# Tuning a minibinder against a bacterial dehydrogenase domain

A lysine stands out from a largely greasy helix on the target, meeting two aspartates on the binder. The target is a bacterial D-isomer specific 2-hydroxyacid dehydrogenase NAD-binding domain-containing protein. Our 81-residue minibinder covers that helix and lays a strand beside the target's N-terminal loop.

Target sequence: MANVPDYCVDEVSTHTLALMLACVRGITLLDRKIRDKKWDFTLAKPLFRTQGKTLGLFGLGRIAKMVAQKASGFGFRIIAYDPYVSKVDEGIKLVKFSQLLSDSDFVSIHVPLTAETRHSFGENELKFMKKTAYLINTSRGPVINEKDLYIALKEKWIAGAALDVMEKEPPDWENLLLKLDNLIITPHISFYSEESYVELKTKVAESVRSVLKGELPRAMVNPQVIKRKIL

Starting binder: RFERAKRIIRSYKENGGDGEEMFIAVTLALTEEYLEENGITLDELLDNPDAFDDLVDSLIDLFMQQGVDIYIEDGELYFEN

Co-folded model of the target and the binder:
């Protein structure tokens, strides 16, 4: 059973939509071009109409369901692949993985990292996606094979991608993905709002206080195991 | 800053292990350095809301910098590489 955060469903789903919309409207590319003193909207061509586009959800947990709800307000048709789900809310159609790839204008990843989900998006999958599609990952970096993603973006097998997560965090700053104009990267921030951070911090603070007030004996510290309290 | 706590987190990422044990070890190592840096006792830390808040922020920031997610599910803390 995968661990699924419940305190930040709103934040992660909102960030997913923000990344999708930033991709489809060329926002980050055009904003960078302004910093380079270029007032030219044609630098973002081609951009397509959002209404009626297909959003494919890879995984259909709490966050993906909230993405579906929020995306419906923009006129997206929603399809999903999740082999562990047999029933869906109205407005979502369950499909096979091949259909998710071939039909989606946006694919958003909402699965935990497992042996089964590792590198689910590699060369074959990326080639099978629409040339006009965007790939969005707010879940775990290794669900995408980053070597294959680089080639896919550089050679325009898909239109672009947006990542809030990477296989290595922080990335090697020499990573070639960082050079691509059709890639948006945010630094693992999708969980965060002032409200969600208060919830996280409150729970962590309770745990820290329990540890520091605990009756553990003082210990010589082994990096993997400490069983003694600080006094 | 907090190098011993960083090594504990990296060992957990590389070798796995018990998240509770890792959290305890990180908390103790980070707190020990915090007390030394600020010249305060554990009792003073625990009785000072601003200092305690700063310690908790430092711990959360350290985990995030090392690429280990802290999250809540059903009222429990979990750690994920």

All structures and outcomes here are predictions from a model, unverified by experiment. Each mutant is compared with the template, the best design so far. Mutations are always in the binder, and residues numbered above 81 always belong to the target.

1. Q: Should R4L with I60A be considered a gain-of-binding mutant? A: No, predicted binding falls sharply. I60, on helix 4, rests against target Y197, K201 and V204, and alanine loses that hold. The binder's nearby D53 salt bridge and D57 hydrogen bond go too. Position 4 makes no steady contact either way, so I60A is the likelier cause.

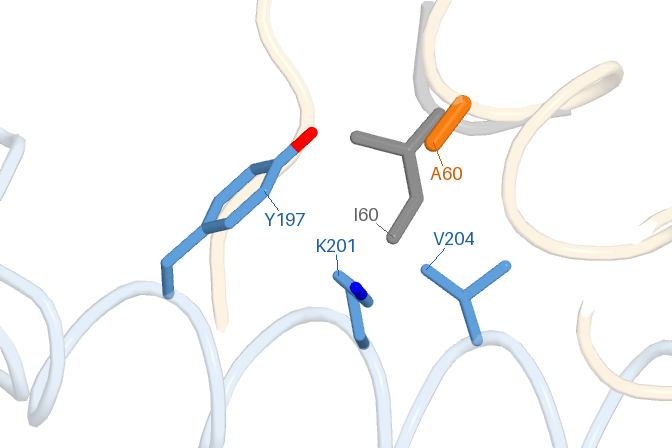
I60A beside target Y197, K201 and V204, with the old side chain gray, the new one orange and target residues blue. Only one of the repeated predictions is pictured each time, with dashes for its possible hydrogen bonds; only those that persist from model to model count as bonds in the text.

2. Q: Should L28V with L46V be avoided? A: Not necessarily; the pair is predicted to be neutral. The shorter valines only graze target V211 and L212, and position 46 loses its backbone hydrogen bond to R209. This end of the interface seems to tolerate trimming, but the template stays.

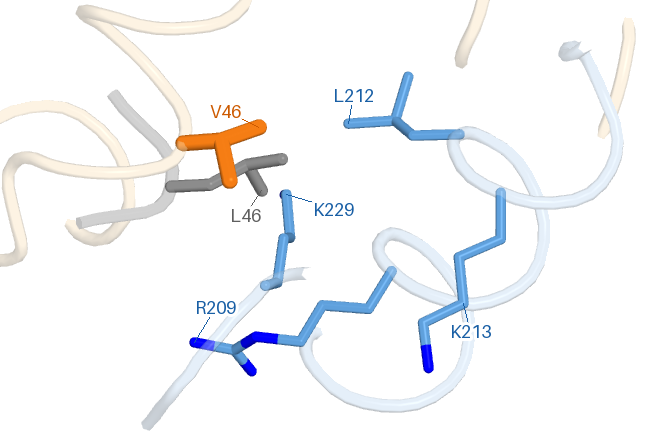
L46V with target R209, L212 and K213.

3. Q: Is R4V with E73T neutral as far as binding goes? A: Yes, in the model. Binder position 4 still has no steady partner, and threonine at 73 brushes the target's N-terminal loop much as glutamate does. Neither mutation is kept.

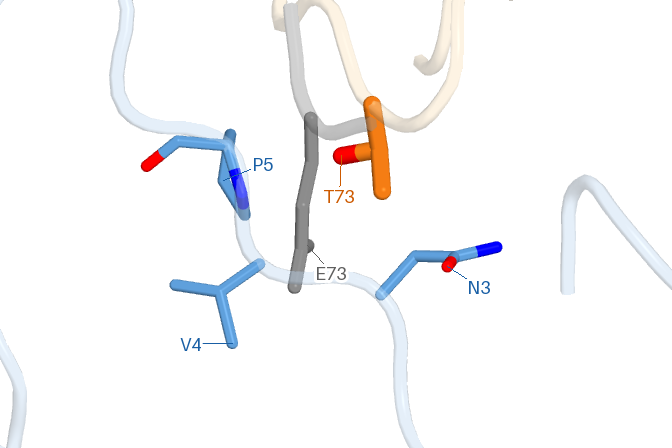
E73T near target N3, V4 and P5, with the old binder laid onto the new pose.

4. Q: Does I60K with E80L gain binding? A: No, the computed loss is large. Lysine at 60 loses contact with target Y197 and puts a positive charge beside K201, while leucine at 80 cannot keep the salt bridge to R140. The binder shifts, and either mutation could be responsible.

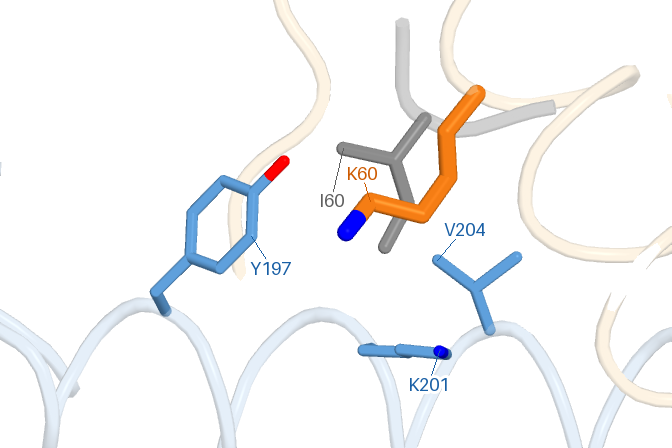
I60K with target Y197, K201 and V204.

5. Q: Should F52I with L55K be avoided? A: Yes, predicted binding drops. On helix 4, F52 spans target A205, V208 and R209, whereas isoleucine reaches only R209. The new K55 lies against V208. Less coverage and a charge near greasy surface may both contribute.

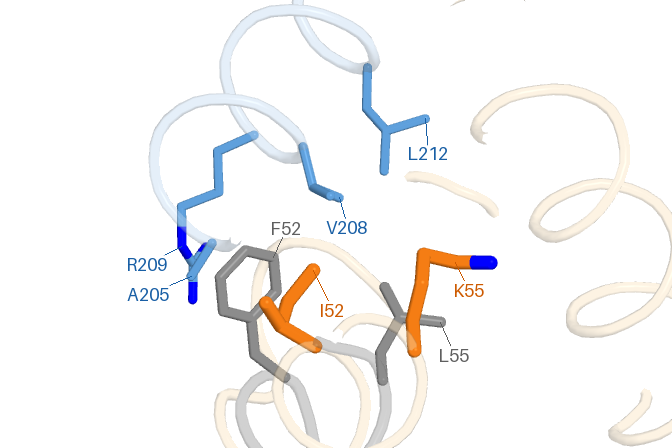
F52I and L55K with target A205, V208, R209 and L212.

6. Q: Is V56K with N81E a neutral change? A: No, it is predicted to be very detrimental. V56 nestles among target K201, V204 and A205. Lysine there loses V204, and binder D53 loses its salt bridge to K201, suggesting crowding or repulsion. N81 has only a faint contact with R140 to give up.

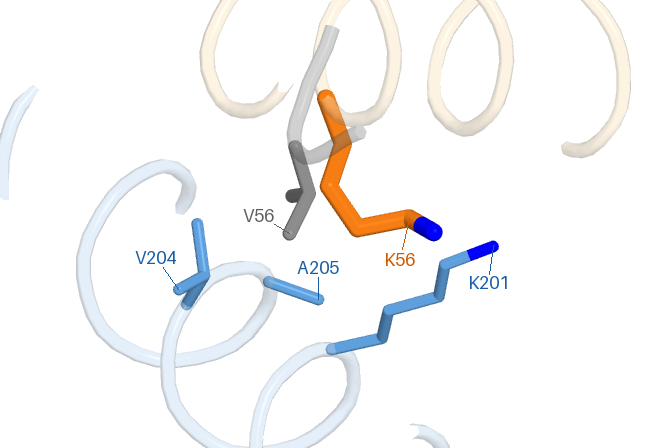
V56K with target K201, V204 and A205.

7. Q: Does S11Y with D74N count as a gain-of-binding mutant? A: Yes, modelled binding improves. The binder's loop residue D74 sits near target D6, another negative charge. Asparagine keeps the backbone hydrogen bond and plausibly relieves the repulsion. Position 11 makes no steady contact, though its share cannot be separated. Both mutations enter the template.

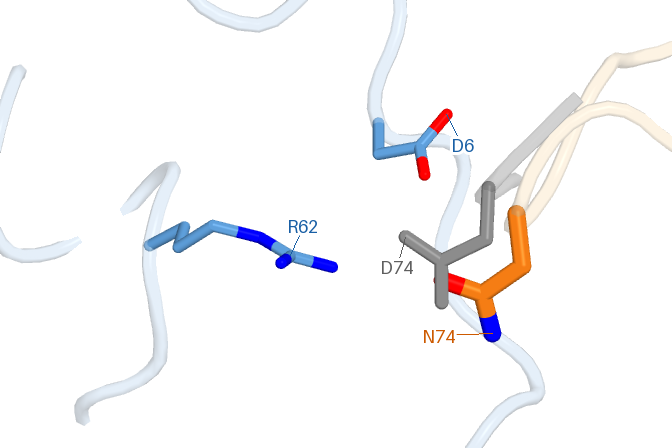
D74N with target D6 and R62.

8. Q: Should Y78W with E80I be avoided? A: Yes, binding is expected to weaken. On strand 2, tryptophan gains contact with target N3, but isoleucine forfeits the R140 salt bridge. The binder moves, and new hydrogen bonds elsewhere apparently fail to compensate.

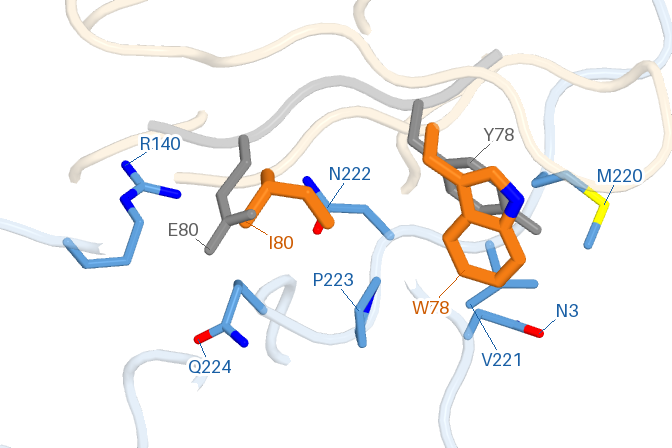
Y78W and E80I with target residues including N3 and R140.

9. Q: Are I24F, L55D and L77F neutral together? A: No, the model finds them detrimental. F24 keeps target V211 and F77 adds S207, yet binder V56 loses V204 and N74 loses its bond to target D6. Bulk at 77 or the charge of D55 near V208 and L212 could be the cause.

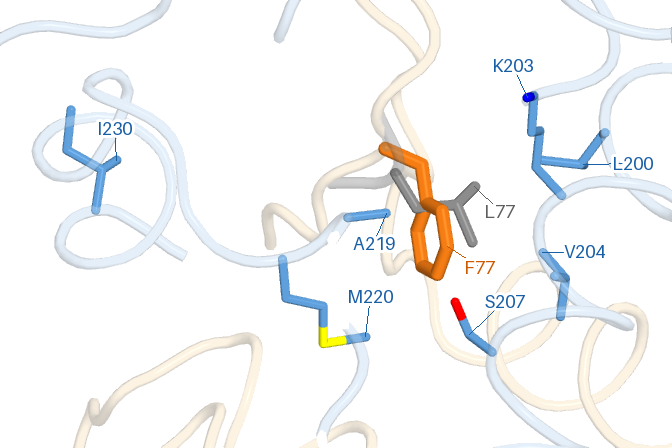
L77F with target residues including K203, V204 and S207.

10. Q: Do L59I, G75A and L77M together gain binding? A: No, predicted binding falls. I59 settles against target V208, but M77 leaves K203 and V204, and A75 has no steady contact. The binder shifts and I72 loses its backbone pairing with target D6. The turn may need glycine's flexibility, or position 77 leucine's shape.

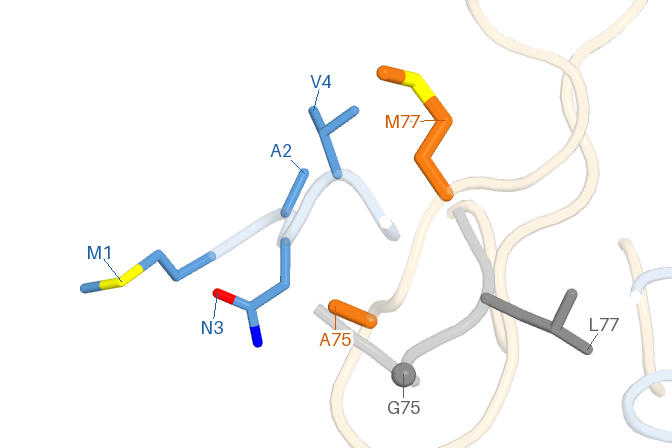
L77M and G75A near target M1 to V4, with the old binder laid onto the new pose.

11. Q: Should Q65I with L77D be avoided? A: Yes, computed binding declines. I65 only skims target E169 and P170, while D77 abandons K203 and V204. Again the binder shifts and I72 loses its backbone pairing, suggesting that L77 is a hydrophobic anchor for these strands.

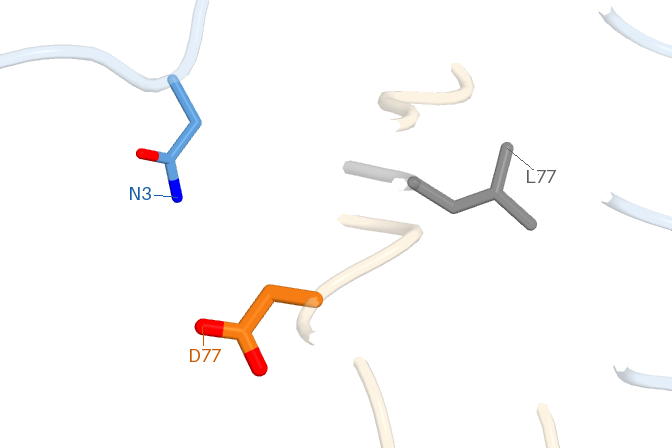
L77D near target N3, with the old binder laid onto the new pose.

12. Q: Is E73A with Y78Q neutral for binding? A: No, it is predicted to be beneficial. Y78 has no steady partner, but glutamine touches target N3 and hydrogen bonds to it, a natural match between amides. A73 retains its contact with the same residue and removes a negative charge. Either may help, and both join the template.

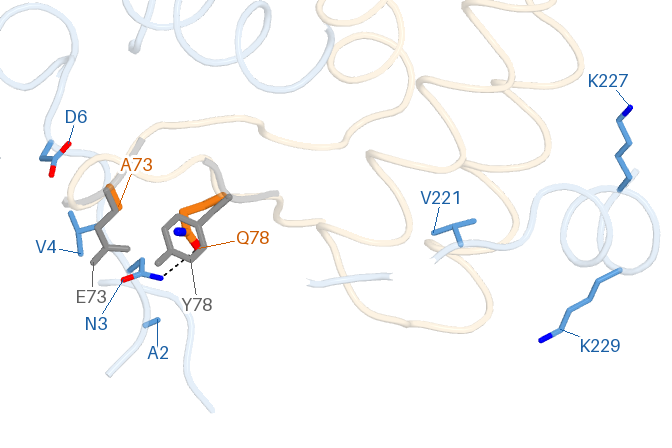
E73A and Y78Q with target residues including N3, V4 and D6.

13. Q: Should T27F with E32Q be considered a gain-of-binding mutant? A: No, it loses binding in the model. On helix 2, F27 meets the same target V208, V211 and L212 as threonine, but binder F23 and L28 lose V211, perhaps through crowding. E32Q also removes a salt bridge to K227.

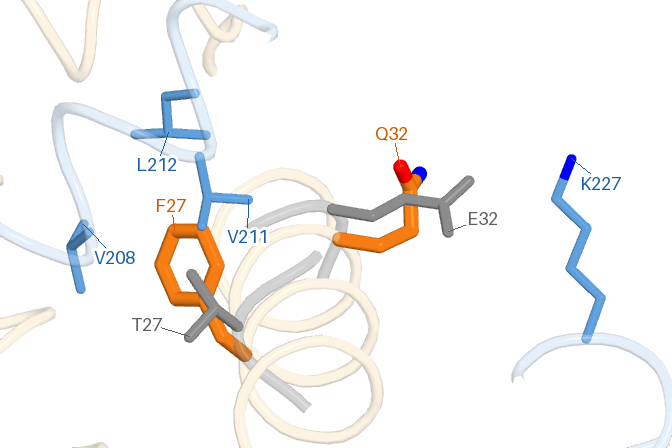
T27F and E32Q with target V208, V211, L212 and K227.

14. Q: Should E21D with I24F be avoided? A: Not necessarily; predicted binding is about the same. Both positions let go of target V221, while F24 holds V211 and L216. The V221 contacts appear dispensable, and the template is unchanged.

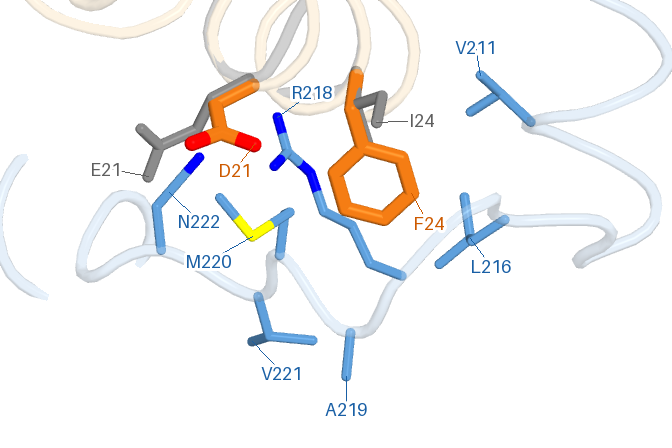
I24F and E21D with target residues including V211, L216 and V221.

15. Q: Is D69Q with Y71V a neutral change? A: No, it is expected to hurt binding. On strand 1, Q69 trades the salt bridge with target R140 for a hydrogen bond to H188. V71 keeps target P5 but loses target N3, which binder Q78 also releases. Either loss could explain the result.

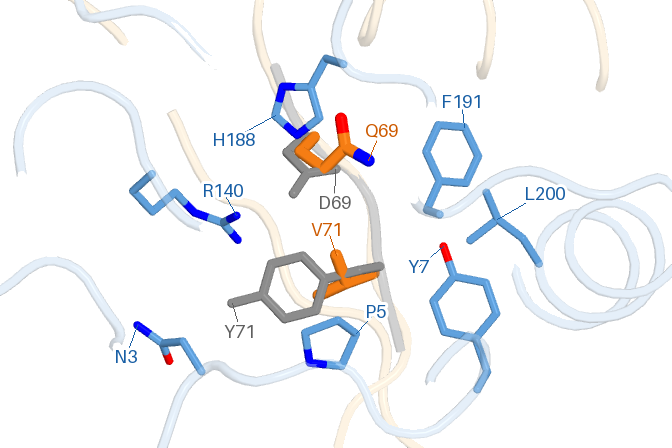
Y71V and D69Q with target residues including N3, P5, R140 and H188.

16. Q: Do E20M, A25L and D61T together gain binding? A: Yes, predicted binding rises, and all three are kept. M20 loses faint contacts with target P217 and R218, L25 touches I226 more lightly than alanine does, and position 61 still has no steady partner. The contacts do not explain the gain.

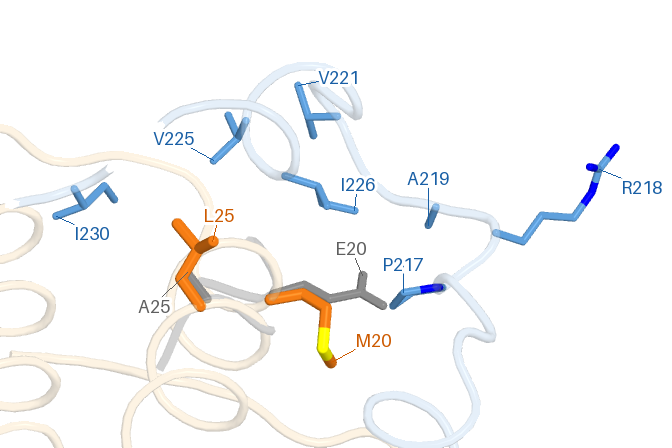
A25L and E20M with target residues including P217, R218, V225 and I226.

That last mutant is the best design overall, with far better predicted binding than the start and a confidently modelled interface. It carries S11Y, E20M, A25L, D61T, E73A, D74N and Y78Q.

Final binder: RFERAKRIIRYYKENGGDGMEMFILVTLALTEEYLEENGITLDELLDNPDAFDDLVDSLITLFMQQGVDIYIANGELQFEN

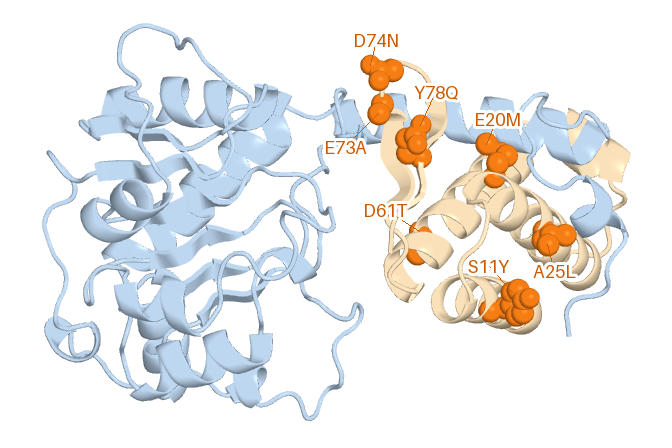
The final complex, with the target pale blue, the binder pale orange and side chains that differ from the start as orange spheres.

So what does this target want? The predictions favor a hydrophobic face against the target helix from Y197 to L212: aromatic F23 and F52, compact T27 and V56, and branched I60 and L77. Acidic side chains border that face, with D53 and D57 meeting target K201, and D69 and E80 meeting R140. Along the target's N-terminal loop, they favor the binder's Y71 ring, backbone pairing through I72, and uncharged amides at 74 and 78.

The predictions argue most strongly against lysine at 56 or 60 and against shrinking I60. They also disfavor replacing L77, adding bulk at 27 or charge at 55, and giving up either R140 salt bridge. Because every mutant combines mutations, each of these preferences remains an inference.